# Mutations in an antibody Fv modelled against a Pseudomonas RelE/ParE family toxin

The target was a type II toxin-antitoxin system RelE/ParE family toxin from Pseudomonas.

Target sequence: MRTIALTEKARSDLLSIHEYYVANAGPKVAAGIILHLLEKLDPLTIFSSMGRPALRPGVRELVFVRYPFLALYRINDQEIQVIRIRHQRNA

Starting Fv, numbered sequentially along each chain: VH: EVQLVESGGGLVQPGGSLRLSCAASGFTLSDHIMHWVRQAPGKGLEWVASILTFLGLTSYADSVKGRFTISADTSKNTAYLQMNSLRAEDTAVYYCARNIDGSLWVINLRAMRYWGQGTLVTVSS VL: DIQMTQSPSSLSASVGDRVTITCRASQSISSNYLAWYQQKPGKAPKLLIYSASTLQSGVPSRFSGSRSGTDFTLTISSLQPEDFATYYCQQGESLLTFTFGQGTKVELK

Here is the predicted structure of the unmutated complex.
């Protein structure tokens, strides 16, 4: 079973998403969205290929159902490396 | 070696305030969730508060909401519990705790692997 | 609010006995978010099991966890002298919000 690792860019993406929703929906809603996105990454530790191939070779994307985001990630021997968490319109 | 050391407990009158500290070593707070859990004499464990450090996201038990504040200072690698408007029922040993290491980091945030030895808070006239 | 009700509140047992402790959730929760702890007098709790059935490193294999519906069970297959303690379940279905069961004291008969 692989671990999940967030790159510094993926952490920064989550902070930016959080700040956006604090401003637009309040801190309680913003926290709920971030925690939901983090929770939806856990299945990748078991089902690493459940995302779809991204345009860049070796990169996959997991599309979140409830919110308009996706996670870009790569799979290596030891971990699922989440590279970015982007709004779907910016992918 | 992961270690957590609580301090700041003591005797305080009802309505008073106390700040507990949880000094961490062997890891960096910024990558983890920190918890406060208390145990009244002869009673069971009660979760008090948690902080997901890198986002500053906090949560509190209903019994302490509005009176207690959890925080973290990553420059000192220390978590805090500010306790205001203390009541007799807040008398307890207070533990700090941290999440599991491992492959399922979001799941690991929900179990408390590392614990300090606790600090006693007594709220009495 | 998810309540965790442990049964029994206490039990008496002999070394070598099979011991079973049950924790019932007030609503369905994921097995991924249930943990078991052991606590001896004057000591901090010690994590035994997470994700309902995964043993924490260094925990003896006589400890096991299982689930049936909303009932979660901790089993000690052959009780040892060091196992006399109080045991707690804990749920974390909503990240950052947690509930402990009231505890089960296991005493020497």

All structures and binding effects were computational predictions, and none was measured experimentally.

## 1. VH Leu104 to Pro

Here VH Leu104 to Pro, in CDR-H3, kept predicted binding steady. The leucine had no stable target contact, whereas the proline lay against target Asp42, and VH Trp105 and Val106 gained backbone hydrogen bonds to that residue. These additions brought no evident net benefit, and the starting design remained the parent sequence.

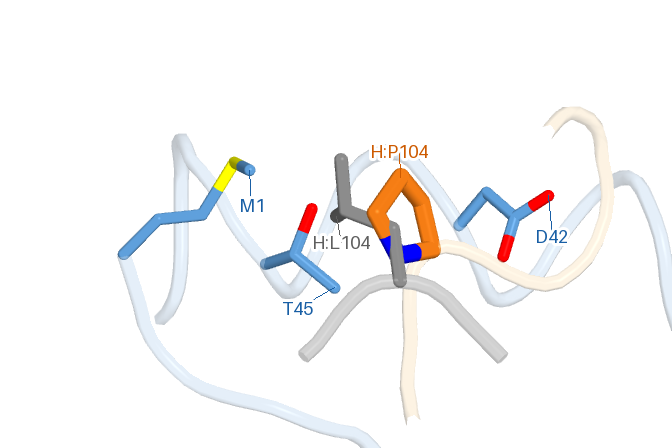
VH Leu104 to Pro near target Met1, Asp42 and Thr45, with the old side chain gray, the new one orange and target residues blue. Only one of the repeated predictions is pictured each time, with dashes for its possible hydrogen bonds; the description keeps to bonds found in a majority of the models.

## 2. VH Gly102 to Asp and Trp105 to Gly

Following VH Gly102 to Asp and Trp105 to Gly, both in CDR-H3, the complex showed impaired predicted binding. Gly102 had made no lasting contact, but Trp105 had covered a hydrophobic patch formed by target Ile4, Leu6 and Leu38. The variant could not be placed reliably on the target. Losing the aromatic ring was a plausible cause, although the aspartate could also have contributed. Neither mutation was kept.

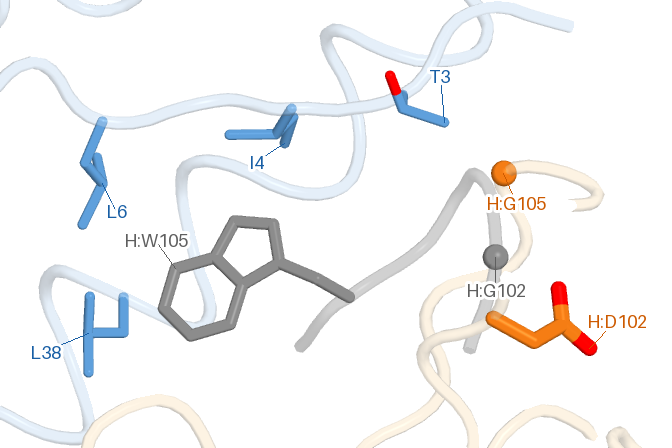
VH Gly102 to Asp and Trp105 to Gly, overlaid on the parent pose with target Thr3, Ile4, Leu6 and Leu38.

## 3. VH Leu52 to Gly

Per the model, VH Leu52 to Gly, in CDR-H2, probably lowered affinity sharply. The leucine had only grazed target Leu38, and the variant's binding position was uncertain. So marginal a contact hardly explained the loss, which suggested that Leu52 helped shape the binder's own loops. Leucine was retained.

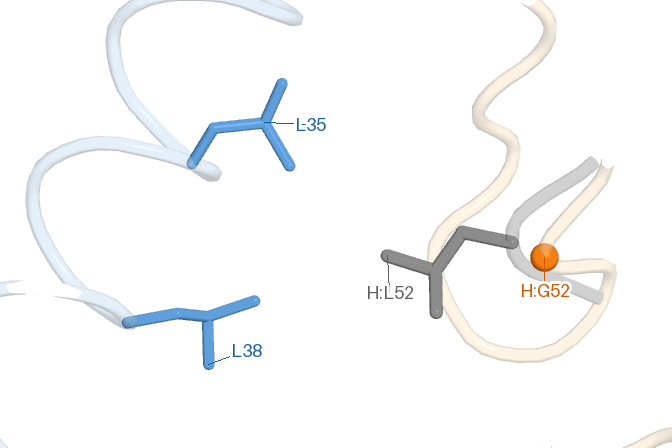
VH Leu52 to Gly, overlaid on the parent pose with target Leu35 and Leu38.

## 4. VH Leu55 to Tyr and Arg110 to Ala

With VH Leu55 to Tyr in CDR-H2 and Arg110 to Ala in CDR-H3, binding was predicted to be poorer. Leu55 had rested against target Leu15 and Ile34, while Arg110 had lightly touched target Glu39. No dependable pose emerged. Tyrosine may have been too bulky for the aliphatic site, or the loss of positive charge near an acidic residue may have mattered. Both mutations were discarded.

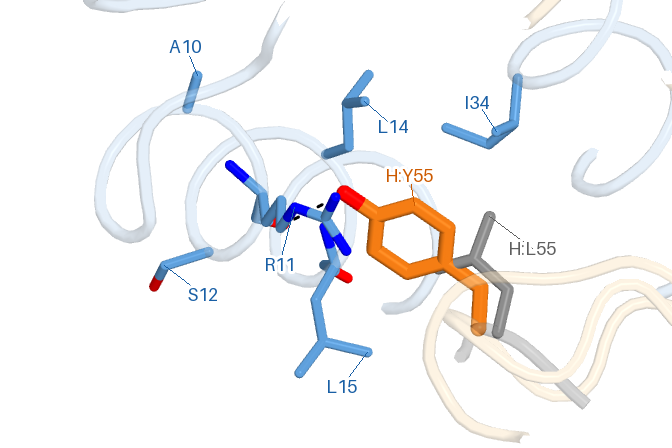
VH Leu55 to Tyr with target residues including Arg11, Leu14, Leu15 and Ile34.

## 5. VH Val106 to Thr and Arg113 to Gly

When VH Val106 to Thr and Arg113 to Gly were assessed in CDR-H3, the variant outperformed the parent sequence in predicted binding. Val106 had lain against target Leu38, Glu39 and Asp42. Thr106 instead hydrogen-bonded to Asp42 through both backbone and side chain. Threonine resembles valine in shape but carries a hydroxyl, which plausibly suited this acidic surface.

Position 113 had no stable target contact before or after, although an indirect contribution could not be excluded. The double variant became the parent sequence.

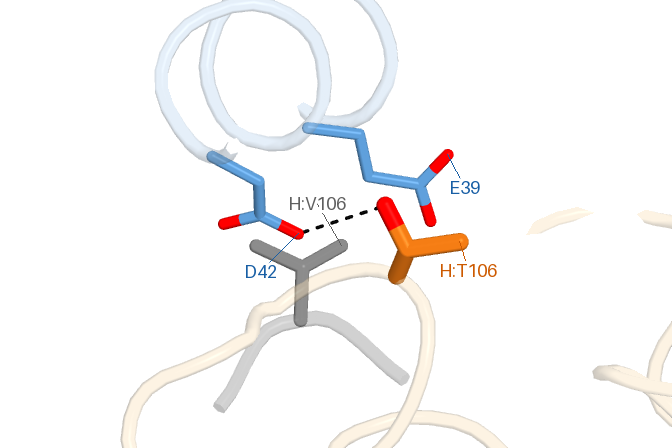
VH Val106 to Thr beside target Glu39 and Asp42, with the earlier binder overlaid on the new pose.

## 6. VH Leu52 to Gln

VH Leu52 to Gln, within CDR-H2, strongly disfavored predicted binding. The leucine had made only faint contact with target Leu35 and Leu38, and the variant could not be positioned with confidence. Glutamine preserved much of the bulk but was polar, so this position appeared to need hydrophobic character as well as volume. The mutation was dropped.

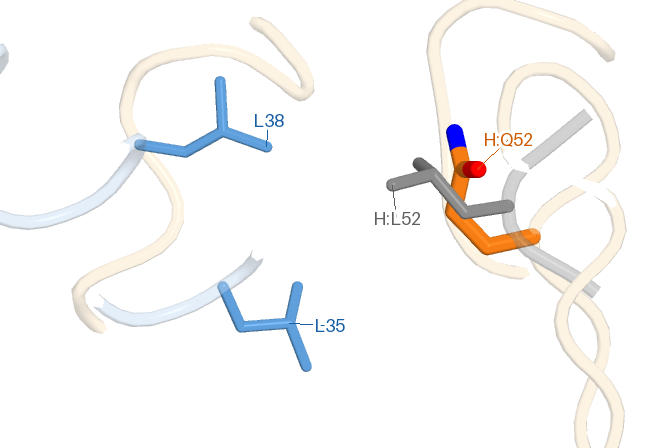
VH Leu52 to Gln near target Leu35 and Leu38.

## 7. VH Leu55 to Pro

Here VH Leu55 to Pro, in CDR-H2, greatly lowered predicted binding. Leu55 had nestled among target Leu14, Leu15 and Ile34, whereas the variant had no reliable placement. Proline has a shorter reach and restricts the backbone, so it may have both vacated this hydrophobic site and distorted the loop. The parent sequence was unchanged.

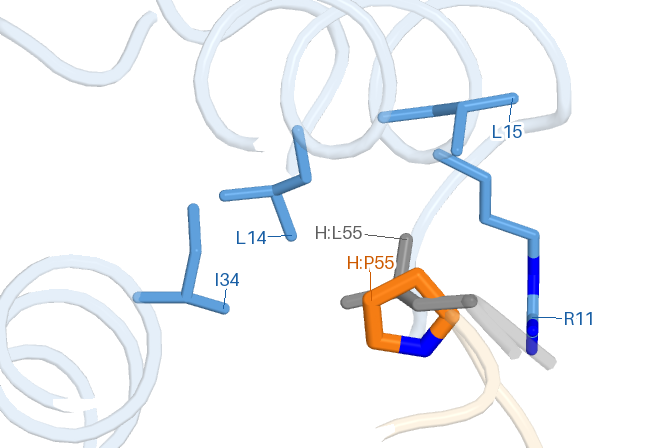
VH Leu55 to Pro near target Arg11, Leu14, Leu15 and Ile34.

## 8. VH Leu52 to Pro and Leu57 to Tyr

Following VH Leu52 to Pro and Leu57 to Tyr, both in CDR-H2, the modelled complex showed impaired binding. The pose shifted, and position 52 lost its light contact with target Leu35 and Leu38. Leu57 had touched target His18, Ala31, Ile34 and Leu35. Tyr57 kept His18 and Ala31 but exchanged the aliphatic Ile34 and Leu35 for Pro27. The larger ring may have fitted poorly between the helices, but its effect could not be separated from that of the proline. Neither was carried forward.

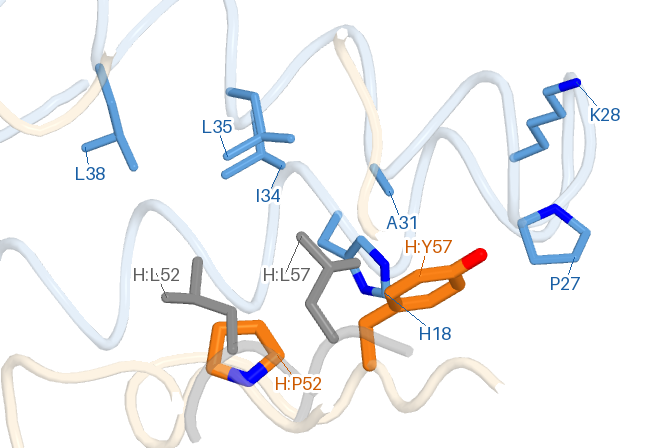
VH Leu52 to Pro and Leu57 to Tyr with target residues including His18, Pro27, Ala31, Ile34, Leu35 and Leu38.

## 9. VH Asp31 to Glu and Arg110 to Lys

Per the model, VH Asp31 to Glu in CDR-H1 and Arg110 to Lys in CDR-H3 together probably lowered affinity. Glu31 preserved the salt bridge to target Arg11 and also lay against that residue. Lys110, however, lost the salt bridge that arginine had formed with target Glu39 in the parent sequence, while VH Thr106 gained contact with Glu39. The lost bridge was the likelier cause, suggesting that charge alone did not replace arginine's reach and geometry. Both mutations were rejected.

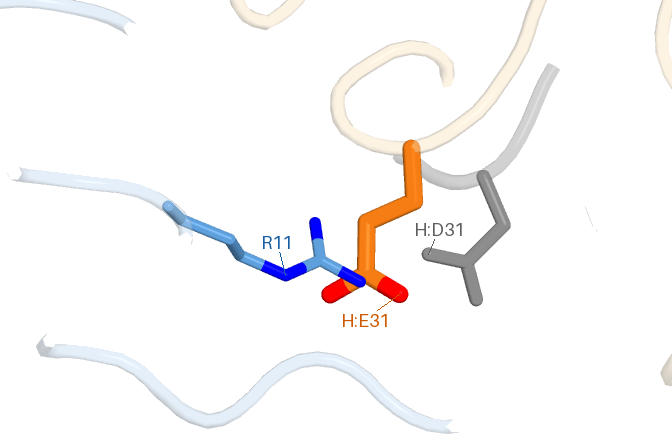
VH Asp31 to Glu beside target Arg11.

## 10. VH Trp105 to Phe and VL Gly92 to Ala

With VH Trp105 to Phe in CDR-H3 and VL Gly92 to Ala in CDR-L3, binding was predicted to be better. Trp105 had contacted target Ile4, Leu6, Leu38 and Glu39, with a backbone hydrogen bond to Asp42. In the shifted pose, Phe105 lay against target Leu6 and Arg11 and formed a backbone-to-backbone hydrogen bond with Leu6. VH Leu104 lost contact with target Thr45.

The smaller ring may have let CDR-H3 pair with the target's N-terminal strand. VL position 92 made no lasting target contact with either residue, but its contribution was not isolated. This variant became the parent sequence.

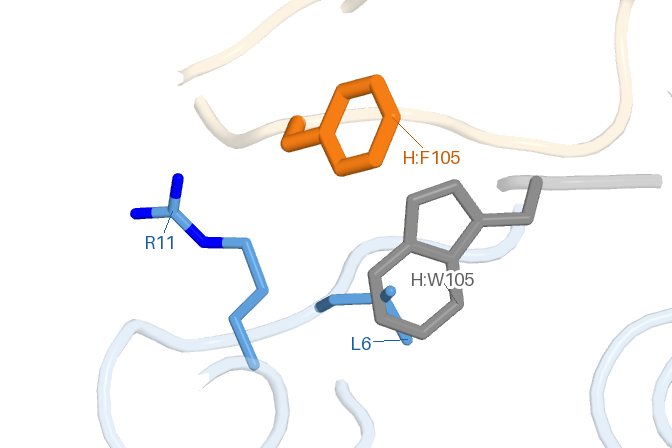
VH Trp105 to Phe beside target Leu6 and Arg11, with the earlier binder overlaid on the new pose.

## 11. VH Ser103 to Ile

On assessment of VH Ser103 to Ile, in CDR-H3, the variant underperformed the parent sequence in predicted binding. Serine had no stable target contact, whereas isoleucine reached target Met1, and VH Phe105 gained contact with target Ile4. These gains did not explain the decline. A bulky, β-branched residue may have suited the loop conformation less well, and serine was kept.

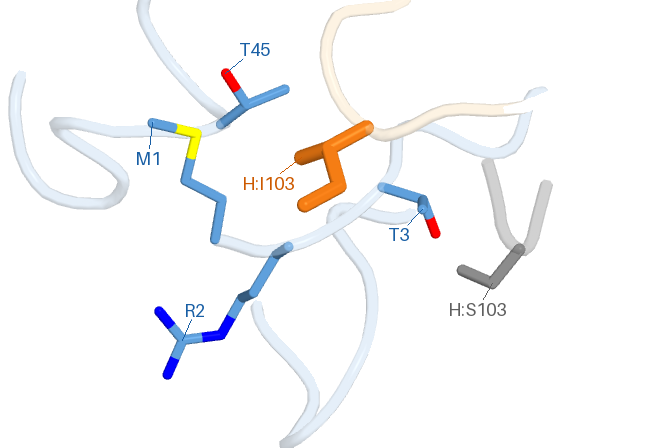
VH Ser103 to Ile near target Met1, Arg2, Thr3 and Thr45, with the earlier binder overlaid on the new pose.

## 12. VH Leu109 to Ser and Arg110 to His

VH Leu109 to Ser and Arg110 to His, within CDR-H3, together disfavored predicted binding. Leu109 had rested on target Thr3, and Arg110 had by now formed a salt bridge with target Asp42. Neither replacement held a target contact, consistent with serine being small and histidine shorter than arginine and mostly uncharged.

Elsewhere, VH Phe105 reached target Leu38, VH Thr106 reached target Ile4, and VH Ile107 gained a backbone hydrogen bond to Asp42. These evidently did not compensate, and the pair was discarded.

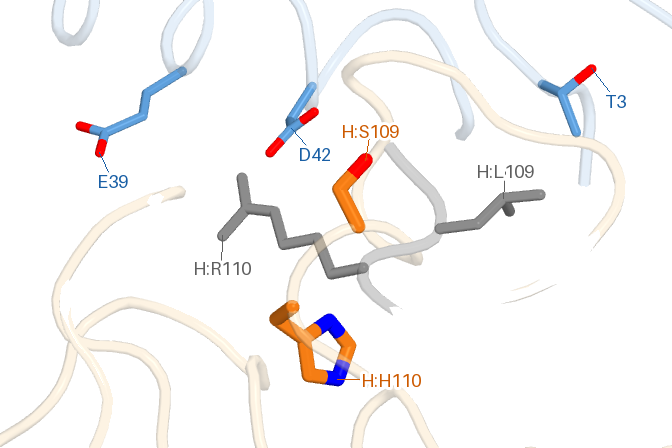
VH Leu109 to Ser and Arg110 to His near target Thr3, Glu39 and Asp42.

## 13. VH Leu52 to Gly

Here VH Leu52 to Gly, applied to the current parent sequence, greatly lowered predicted binding. The slight contact with target Leu38 disappeared and the pose shifted. VH Phe105 gained contact with Leu38, but VH Leu57 lost target His18. This change further along CDR-H2 was consistent with Leu52 supporting the loop, and leucine was again retained.

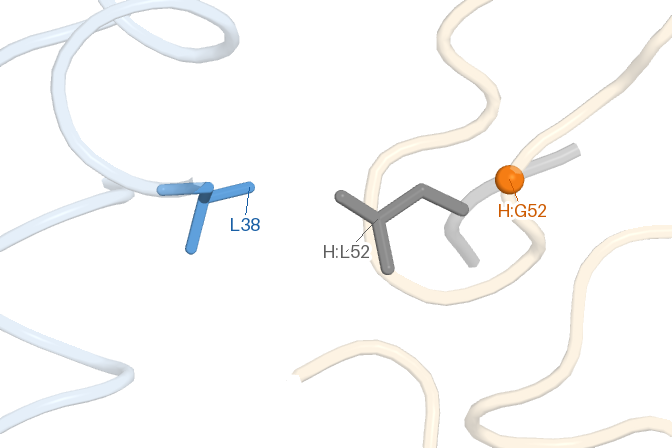
VH Leu52 to Gly near target Leu38.

## 14. VH Asp101 to Asn

Following VH Asp101 to Asn, in CDR-H3, the complex showed improved predicted binding. Neither residue had a stable target contact, so the contacts offered no explanation. Removing a negative charge while preserving size may have favored the loop's bound conformation or eased long-range repulsion from acidic target residues. The variant became the parent sequence.

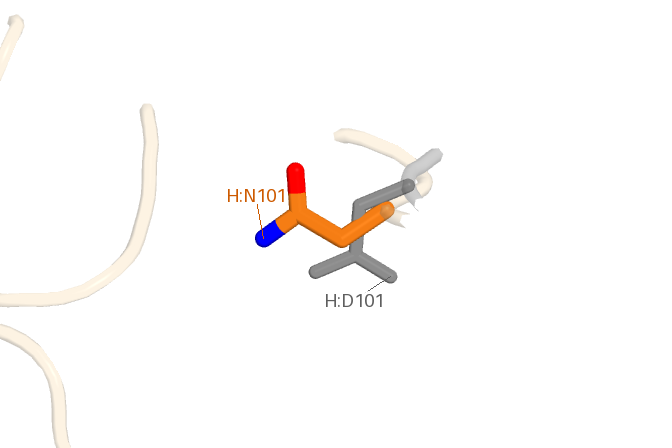
VH Asp101 to Asn, with no target residue close enough to be drawn.

## 15. VH Gly102 to Asp

Per the model, VH Gly102 to Asp alone probably lowered affinity. This CDR-H3 position made no lasting target contact in either form, and a new contact between VH Asn108 and target Thr45 did not account for the loss. The loop may have needed glycine's backbone freedom or tolerated the charge poorly. The aspartate, which could therefore also have contributed in variant 2, was not kept.

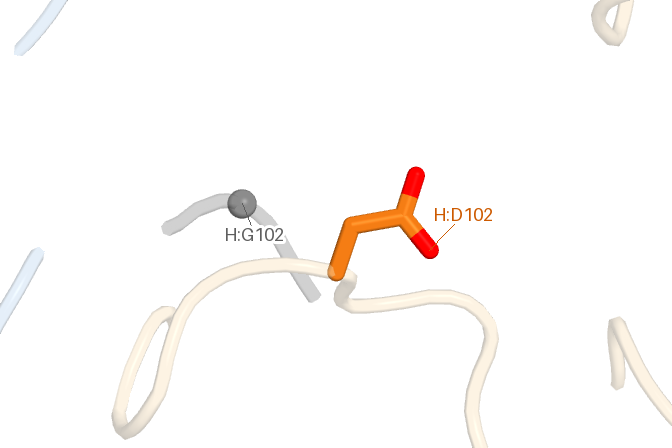
VH Gly102 to Asp, with the earlier binder overlaid on the new pose and no target residue close enough to be drawn.

## 16. VL Ala52 to Val

With VL Ala52 to Val, in CDR-L2, binding was predicted to be comparable. Neither side chain engaged the target consistently, so the added bulk apparently lay outside the interface. The parent sequence was retained.

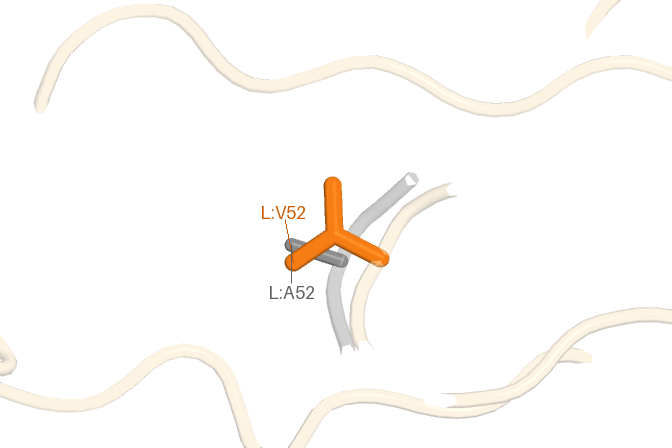
VL Ala52 to Val, with no target residue close enough to be drawn.

## 17. VH Leu55 to Ile

When VH Leu55 to Ile was assessed in CDR-H2, the variant performed like the parent sequence in predicted binding. Isoleucine kept leucine's contacts with target Leu14, Leu15 and His18 and added Ile34, while VH Ser30 lost its backbone hydrogen bond to target Arg11. The site appeared to accept either aliphatic isomer, and leucine was kept.

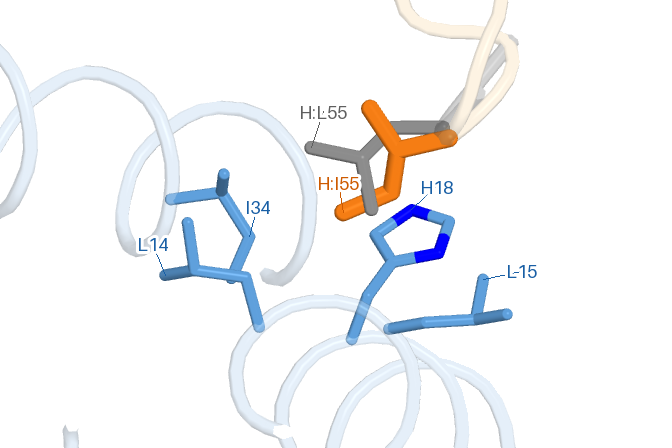
VH Leu55 to Ile among target Leu14, Leu15, His18 and Ile34.

## Final design and target preferences

Variant 14 was the best design overall, with a confidently modelled interface and far better predicted binding than the start. It carried VH Asp101 to Asn, Trp105 to Phe, Val106 to Thr and Arg113 to Gly, plus VL Gly92 to Ala.

Final sequence: VH: EVQLVESGGGLVQPGGSLRLSCAASGFTLSDHIMHWVRQAPGKGLEWVASILTFLGLTSYADSVKGRFTISADTSKNTAYLQMNSLRAEDTAVYYCARNINGSLFTINLRAMGYWGQGTLVTVSS VL: DIQMTQSPSSLSASVGDRVTITCRASQSISSNYLAWYQQKPGKAPKLLIYSASTLQSGVPSRFSGSRSGTDFTLTISSLQPEDFATYYCQQAESLLTFTFGQGTKVELK

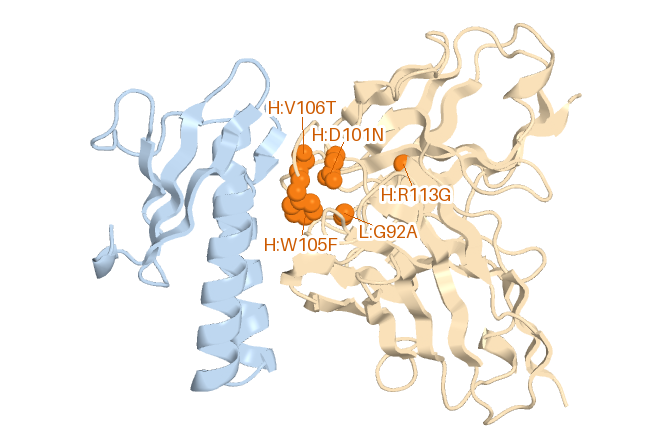
The final complex, with the target pale blue, the binder pale orange and side chains differing from the start shown as orange spheres.

On the target's helices, the predictions favored medium-sized aliphatic side chains. Leucine or isoleucine at VH 55 covered target Leu14, Leu15 and His18, and VH Leu57 covered His18, Ala31, Ile34 and Leu35. VL Leu95 and Leu96 met target Leu38 and Leu35, respectively.

Along the target's N-terminal strand, they favored backbone pairing flanked by hydrophobic side chains. VH Phe105 paired with target Leu6, and VH Ile107 paired with target Ile4 while reaching Leu38 and Leu41. VH Asn108 hydrogen-bonded to the backbone of target Arg2 and Ile4, and VH Thr106 now rested on target Thr3.

Charged target residues were matched by complementary partners. Target Arg11 formed a salt bridge with VH Asp31, while target Asp42 formed one with VH Arg110 and a hydrogen bond with VL Tyr33.

The predictions most strongly disfavored glycine or glutamine in place of VH Leu52 and proline at VH 55. They also disfavored aspartate at VH 101 or 102 and isoleucine at VH 103. Every variant that replaced VH Arg110, removed the ring at VH 105 or put tyrosine at VH 55 or 57 had poorer predicted binding, although each also carried a second mutation.